Designing a minibinder for a YkgJ family cysteine cluster protein

The target, from Weeksellaceae: MNNIEYEVLAKDVEDIANGFANCCKKGCAFCCYQMIEVYDFEKESIIVGLRKLSKEIRDEIRVNLDKWFDFFNANTPENKILDEHDTIQNFINISLTKKEKCPLLINNQCSIYANRPLTCRIHSVESSPGKCEADPYRQSSPKSNNLRSHVIQYIIELNLNKSELLFLPFLIAEEIKTNKKIKPLKKLYI

The starting binder, 63 residues long: SEAEERVDELEEEVEALDMDEENREIFKAFIAAARKAAREGDTLRYGHMVQAIEKMIETQRAQ

Here is the predicted structure of the unmutated complex.
């Protein structure tokens, strides 16, 4: 699946998700305090979004990215190569407790809103924004979870079941340079 | 059209499947998107929606 085909599908899925009852709108940022993972098939779309940004916004993202890697480095094991399984289990729990924000969150908006990761496009909550703000886990509705599972499974099968999963800040760092050390992370294949 | 007839066939297959109401709403949304693409002659969107529906049906039957 090339990026043009991916974006057509992702847009149609986003429109389907927006058609369900929910309280999520552009400018609502509470889900941006979760650890966001992305698949390799999303990379080109996200990089396209990053490349459209002004130098000023990219510089703000770099500052946030430096803070994120400081947080990641302080809260993960000191290994030469980090096992993503061990890192995911421990780090996700710490990230939820500490409410570390996504580096792309600028002025309470996603800086690449039109090119958001698929999970961010599909994430919805049926309750009010106030309930979403109070929920430490920012849980999506069962419909959103089921939609995400169907779509991801479809795309993975088109990619011959060979897709990589990584933390979003590692992908951002491929395009926007950080001043911080990036620990090697052993990726899990699906 | 042939495209719309294929969507009608898929809709009938979906209606025959046993699933909860939330999952059924997802299938209906994909069917509606496929039908819209068929009516508009949008071959790319139609192809993706039909293939996704076919995979979703296959997954549902395997459960």
């Amino acid at each position: 699946m090339n990026n043009i085909e991916y974006e057509v599908l992702a847009k149609d899925v986003e429109d389907i998700a927006n058609g369900f009852a929910n309280c999520c709108k552009k400018g609502c940022a509470f889900c941006c305090y979760q650890m966001i993972e992305v698949y390799d098939f999303e990379k080109e779309s996200i990089i396209v979004g990053l490349r459209k940004l002004s130098k000023e916004i990219r510089d703000e993202i770099r500052v946030n990215l430096d803070k994120w890697f400081d947080f990641f480095n302080a809260n993960t094991p000191e290994n030469k190569i980090l096992d993503e399984h061990d890192t995911i289990q421990n780090f996700i729990n710490i990230s939820l407790t500490k409410k570390e924000k996504c580096p792309l969150l600028i002025n309470n908006q996603c800086s690449i809103y039109a090119n958001r990761p698929l999970t961010c496009r599909i994430h919805s909550v049926e309750s009010s924004p106030g309930k979403c703000e109070a929920d430490p886990y920012r849980q999506s509705s069962p419909k959103s979870n089921n939609l995400r599972s169907h779509v991801i499974q479809y795309i993975i099968e088109l990619n011959l079941n060979k897709s990589e999963l990584l933390f979003l800040p590692f992908l951002i760092a491929e395009e926007i340079k950080t001043n911080k050390k990036i620990k090697p992370l052993k990726k899990l294949y699906i | 059209s042939e495209a719309e007839e294929r969507v009608d066939e898929l809709e009938e297959e979906v209606e025959a499947l046993d699933m909860d109401e939330e999952n059924r709403e997802i299938f209906k949304a994909f069917i509606a998107a496929a039908r819209k693409a068929a009516r508009e002659g949008d071959t790319l969107r139609y192809g993706h929606m039909v293939q996704a529906i076919e995979k979703m049906i296959e997954t549902q039957r395997a459960q």

The site is mostly helical, spanning the target's Val8, Asp12, Ile16 and Phe20 and a stretch from Pro142 to Asn159. The binder meets it with its second and third helices. All structures and binding outcomes here are in silico predictions, not measurements. Each candidate is compared with the parent, the best design so far.

The first candidate, Gln51→Val, Ala52→Val and Thr59→Lys, leaves predicted binding about the same. Both valines lie against target Tyr154, but valine cannot make the glutamine's hydrogen bond to it. Lys59 leans on target Gln153, perhaps compensating.

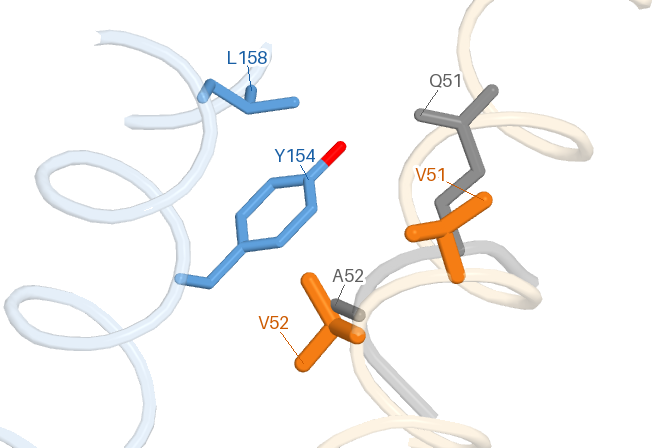
Gln51→Val and Ala52→Val beside target Tyr154 and Leu158, with old side chains in gray, new ones in orange and target residues in blue. These views use one predicted model apiece and draw its polar contacts as dashes; the text follows the consensus of the predictions, so the two can differ.

With Glu22→Asp, Asn23→Ser and Ala52→Phe, predicted binding is weaker. The new ring spreads across target His150, Val151 and Tyr154, and Asp22 meets target Lys143. The shorter Ser23, however, gives up the hydrogen bond to His150, a loss that may outweigh the added surface.

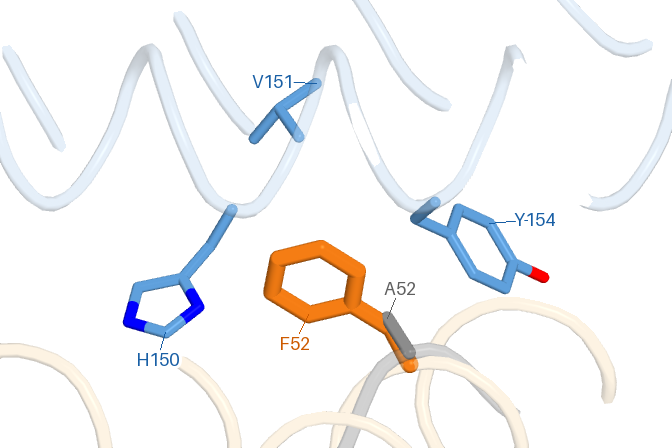
Ala52→Phe with target His150, Val151 and Tyr154.

Glu25→Arg, Phe27→Tyr and Ala29→Lys together are predicted to bind far worse, and the binder has no reliable placement. Likely problems are a positive arginine where glutamate paired with target Lys143, and a charged lysine where alanine fitted against the hydrophobic target Ile16 and Phe20.

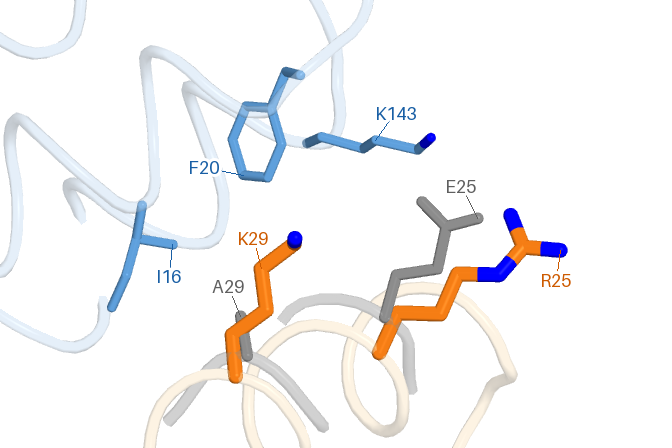
Ala29→Lys and Glu25→Arg with target Ile16, Phe20 and Lys143.

The pair Ala33→Leu and Gln51→Arg outperforms the parent in silico and replaces it. Alanine only grazed target Ile16, whereas leucine reaches both it and Asp12, plausibly filling spare room. Arg51 stays against target Tyr154 without the old hydrogen bond. Neither change is tested alone.

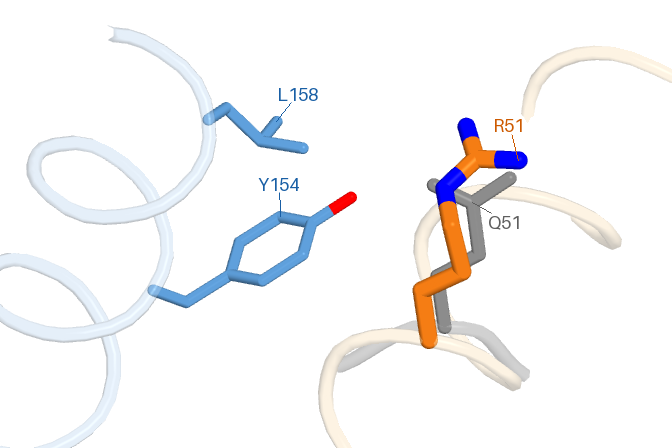
Gln51→Arg beside target Tyr154 and Leu158.

Combining Phe27→Tyr, His48→Lys and Met56→Asn makes no real difference to predicted binding, so the parent stays. Lys48 trades a hydrogen bond to target Tyr154 for one to the backbone of target Glu157. Tyr27 settles against target His150, and Asn56 hydrogen-bonds to it. Meanwhile binder Asn23 loses its bond to target Asn146, possibly offsetting these gains.

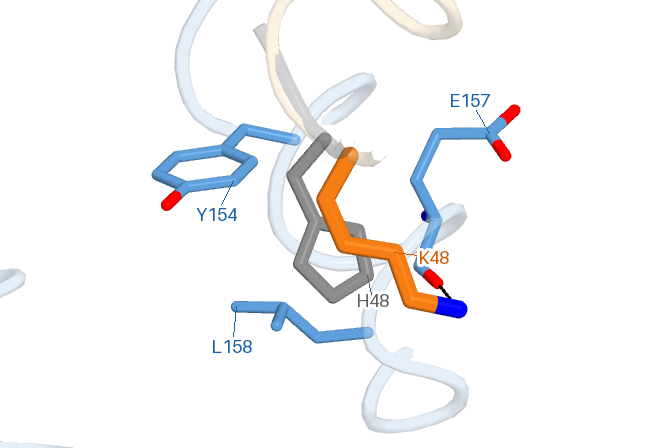
His48→Lys with target Tyr154, Glu157 and Leu158, the old binder overlaid on the new pose.

The modelled interaction gets much weaker with Glu25→Asp, Ile26→Ala and Phe30→Leu, and no dependable pose emerges. In the parent, Ile26 covers target Asn146, Leu147 and His150, while Phe30 covers Ile16 and Leu147. Shrinking both probably hollows out the interface, and aspartate may fall short of target Lys143.

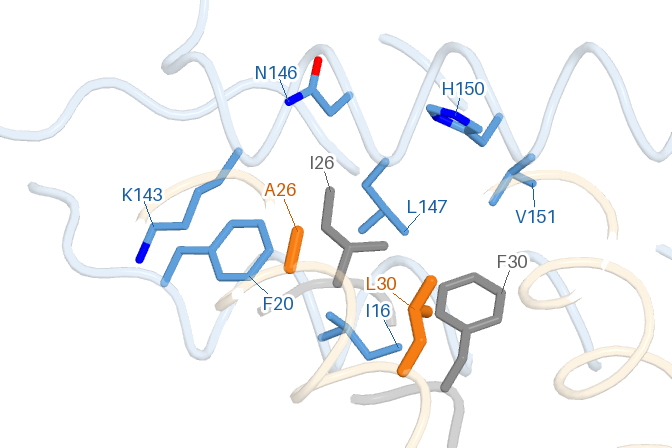
Ile26→Ala and Phe30→Leu amid target Ile16, Phe20, Leu147, His150 and Val151.

A candidate carrying Glu25→Arg, Ala29→Ile and His48→Met underperforms badly in silico, with its position left uncertain. It reverses the charge facing target Lys143, adds bulk against target Ile16 and removes the histidine that bonded to target Tyr154. Any of these could contribute.

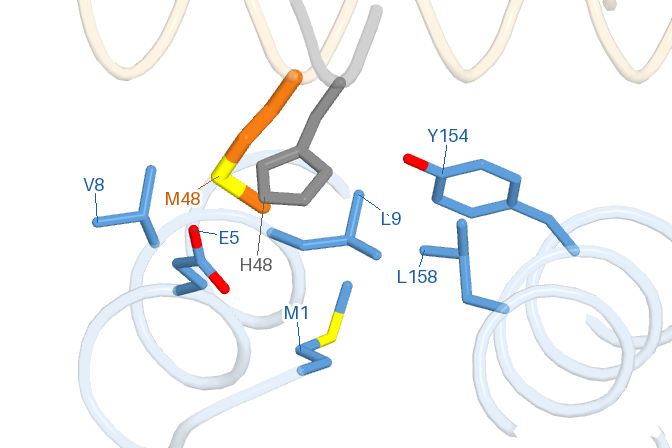
His48→Met among target Val8, Leu9, Tyr154 and Leu158.

With just Phe27→Tyr and Met56→Asn, predicted binding is far weaker. Asn56 still hydrogen-bonds to target His150, which Tyr27 only brushes, and these contacts hardly explain the drop. The same pair was tolerated alongside His48→Lys, so that lysine appears valuable, at least in this setting.

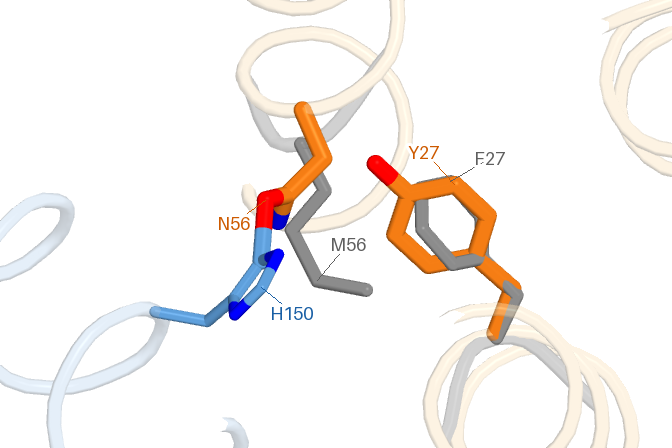
Met56→Asn and Phe27→Tyr around target His150.

Glu22→Ala with Glu25→Gln is predicted to bind worse. Ala22 still touches target Lys143, but Gln25 loses the salt bridge to it and finds no lasting partner. Glutamine is about the size of glutamate, which suggests that negative charge matters here.

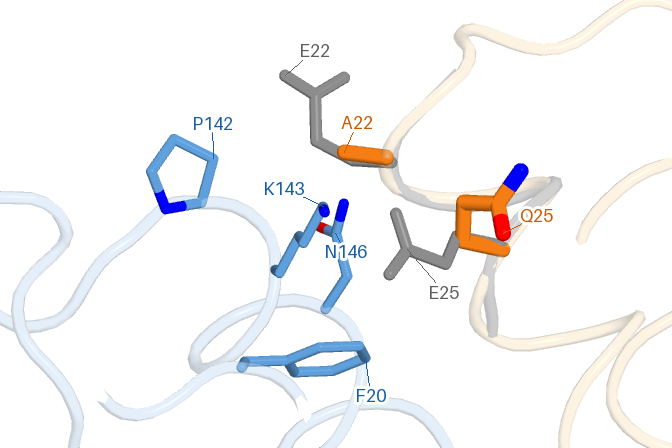
Glu22→Ala and Glu25→Gln near target Phe20, Pro142, Lys143 and Asn146.

For Asp20→Ser, Glu22→Lys and His48→Phe, the modelled interaction is far weaker and the docking is unresolved. The binder's Asp20, in a loop, had little contact to lose. More likely causes are a lysine facing target Lys143 and a phenylalanine that cannot hydrogen-bond to target Tyr154.

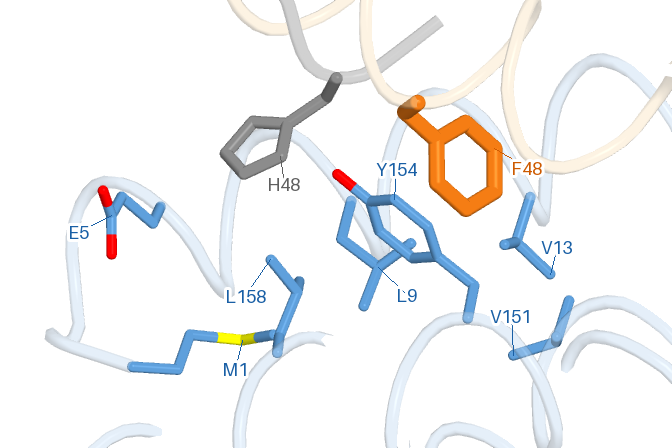
His48→Phe among target Leu9, Val13, Val151, Tyr154 and Leu158.

Ile26→His, Lys55→Arg and Thr59→Ser greatly weaken predicted binding, leaving no trustworthy arrangement. Arginine retains the charge that paired with target Glu157, and Thr59 was peripheral. Suspicion falls on the polar histidine ring, placed where isoleucine nestled against target Leu147 and its neighbours.

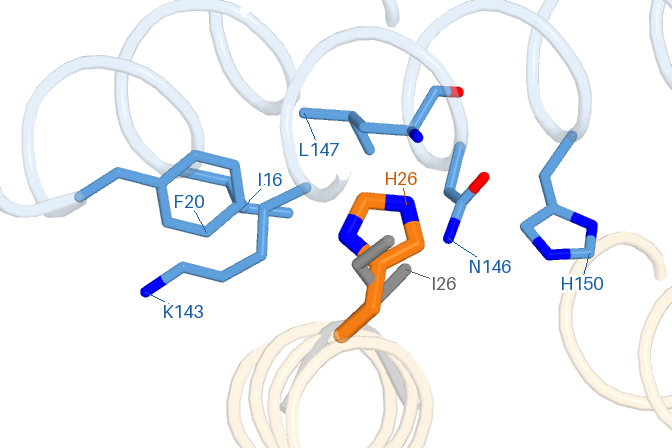
Ile26→His with target Phe20, Asn146, Leu147 and His150, the variant overlaid on the earlier design's pose.

The set Glu22→Arg, Ala29→Gly and Leu33→Glu is predicted to bind far worse. The binder adopts a different pose, in which Arg22 pairs with target Glu157, Glu33 meets target Ile156 and Asn161, and Gly29 has no steady partner. The original pose probably suffers from like charges, with Arg22 near target Lys143 and Glu33 near target Asp12.

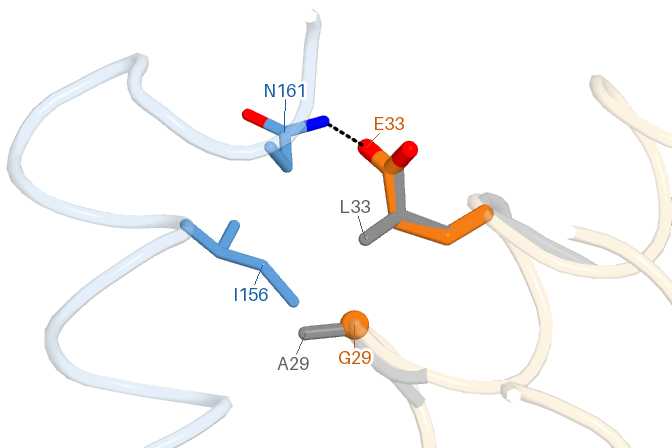
Leu33→Glu and Ala29→Gly with target Ile156 and Asn161, the old binder overlaid on the new pose.

Predicted binding is stronger with Asp20→Ser, His48→Lys and Met56→Asn, and this candidate becomes the parent. Lys48 stretches along target Tyr154 and Leu158 to bond with the Glu157 backbone. Asn56 adds a hydrogen bond to target His150, which binder Phe27 and Phe30 now also touch. Ser20 only skims the target. The earlier candidate with Lys48 and Asn56 merely tied, so keeping Phe27, gaining Ser20 or both seem to help.

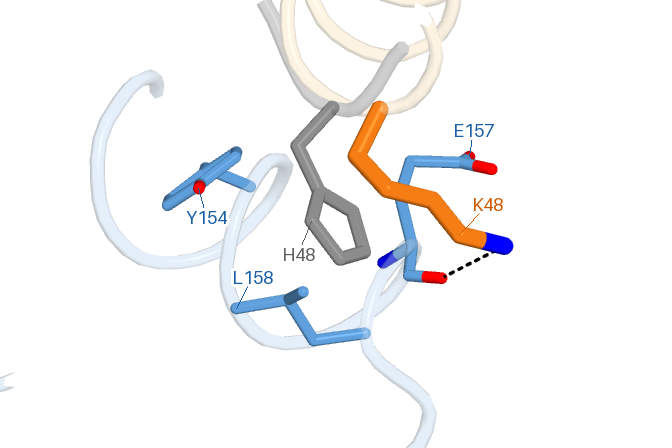
His48→Lys beside target Tyr154, Glu157 and Leu158, the old binder overlaid on the new pose.

Ala3→Lys, Met49→Leu and Lys55→Arg leave the modelled interaction essentially level and are not kept. Lys3 is away from the interface, and Leu49 meets target Tyr154 as methionine did. Arg55 gains a salt bridge to target Glu157, but binder Phe30 slips off target Val151, and there is no net benefit.

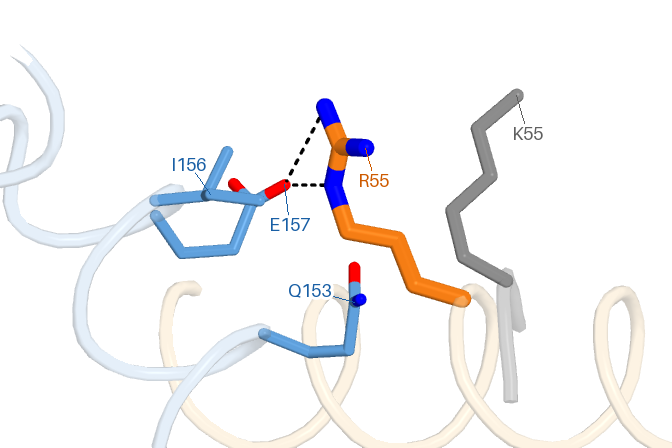
Lys55→Arg with target Gln153, Ile156 and Glu157.

The candidate with Glu22→Asp, Ile26→Val and Met49→Leu is predicted to bind better and takes over as parent. Asp22 stays by target Lys143 and adds a hydrogen bond to target Ser127. Val26 and Leu49 keep their predecessors' partners, while binder Ala29 gains target Phe20 and Leu33 regains target Ile16. The smaller valine may let the helix seat more snugly, though no change is isolated.

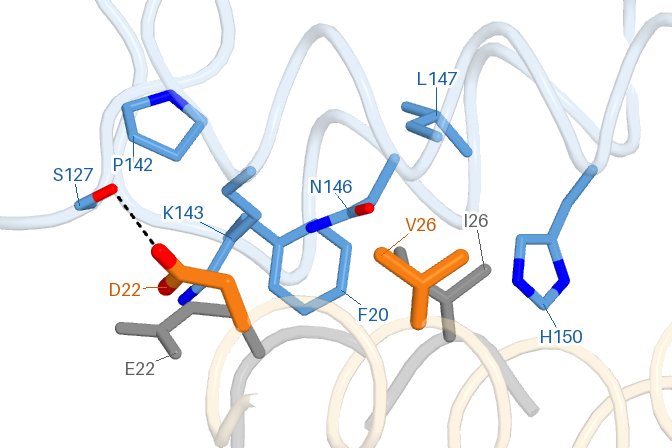
Ile26→Val and Glu22→Asp with target Phe20, Ser127, Lys143, Leu147 and His150.

With Ala29→Phe, Leu33→Lys and Lys48→Arg, the modelled interaction gets far weaker. Phe29 extends to target Gly19, and Lys33 forms salt bridges with target Asp12 and Asp15 but leaves Ile16. Arg48 loses the bond to the target's Glu157 backbone, and binder Phe30 parts from target Val151 and Tyr154. The new ion pairs apparently cannot repay the disturbed fit.

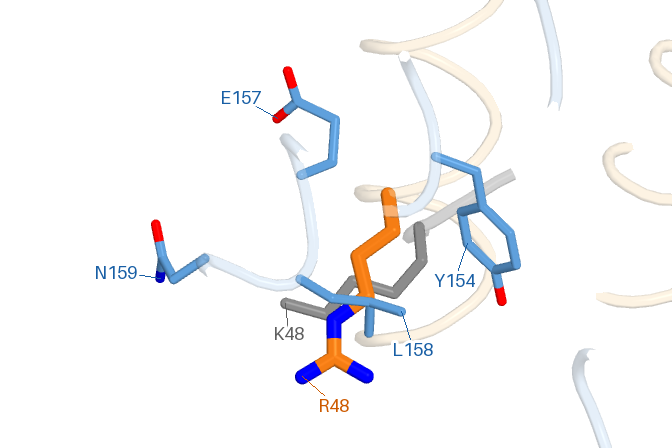
Lys48→Arg with target Tyr154, Glu157, Leu158 and Asn159.

Asn23→Arg, Glu25→Ile and Val26→Ile underperform in silico. Arg23 bonds to target Asn146 through the backbone but drops the hydrogen bond to His150. Ile25 keeps target Phe20 without the salt bridge to Lys143, while the restored Ile26 reaches that lysine. The lost polar links are the likeliest cost.

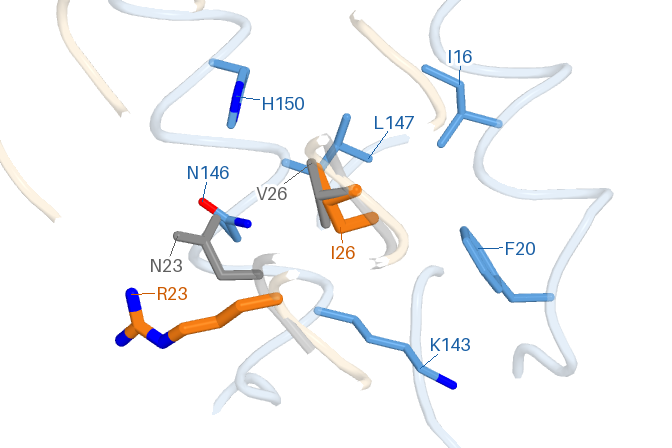
Val26→Ile and Asn23→Arg with target Phe20, Lys143, Asn146, Leu147 and His150.

Glu25→Arg with Arg51→Tyr gives weaker predicted binding. Arg25 still touches target Phe20, and Tyr51 lies along target Gln153 and Glu157, but the salt bridges to Lys143 and Glu157 are gone. The pose shifts and binder Asn23 releases target His150, consistent with those charge pairs helping to position the binder.

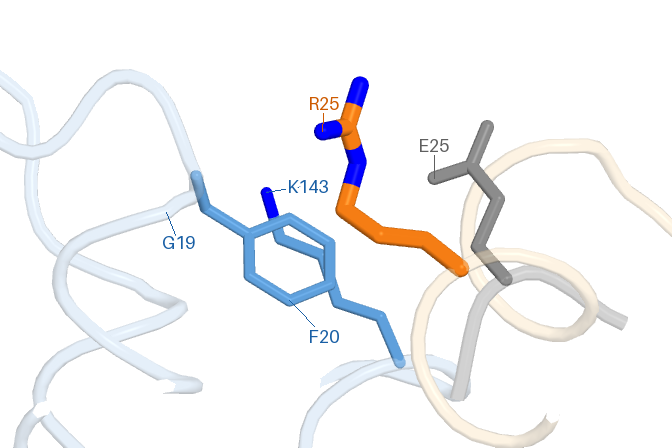
Glu25→Arg near target Gly19, Phe20 and Lys143.

The best design overall carries Asp20→Ser, Glu22→Asp, Ile26→Val, Ala33→Leu, His48→Lys, Met49→Leu, Gln51→Arg and Met56→Asn. It is predicted to bind far better than the starting binder, with a confidently modelled interface.

Its sequence: SEAEERVDELEEEVEALDMSEDNREVFKAFIALARKAAREGDTLRYGKLVRAIEKNIETQRAQ

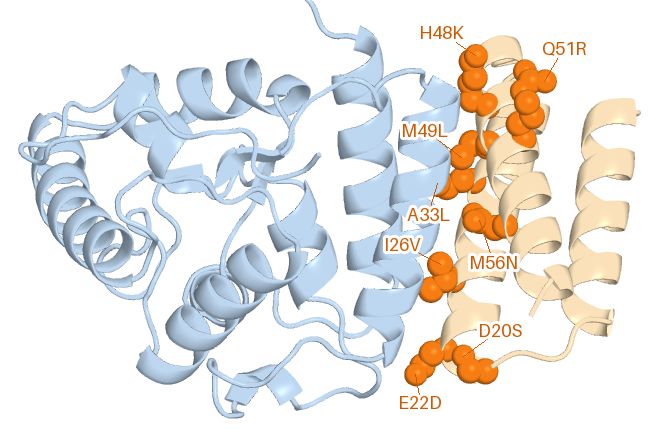
The whole final complex, with the target in pale blue, the binder in pale orange and side chains that differ from the start as orange spheres.

The predictions favor a close hydrophobic fit from the binder's second helix over target Ile16, Phe20, Leu147 and Val151. That means a branched nonpolar residue such as valine at 26, a small alanine at 29, phenylalanine at 30 and leucine at 33. On the third helix, Leu49 and Ala52 cover target Tyr154.

Around this core, the favored binder residues are polar. Acids at 22 and 25 face target Lys143, and asparagines at 23 and 56 hydrogen-bond to target His150. Lys48 reaches the backbone of target Glu157, Arg51 pairs with its side chain, and Arg45 pairs with target Asp12.

Since changes come in groups, individual blame is tentative, but every candidate that replaces Glu25 or Ala29 is predicted to bind worse. The predictions also argue against positive charge at 22, alanine or histidine at 26, charge at 33, hydrophobic residues at 48 and giving up Asn23.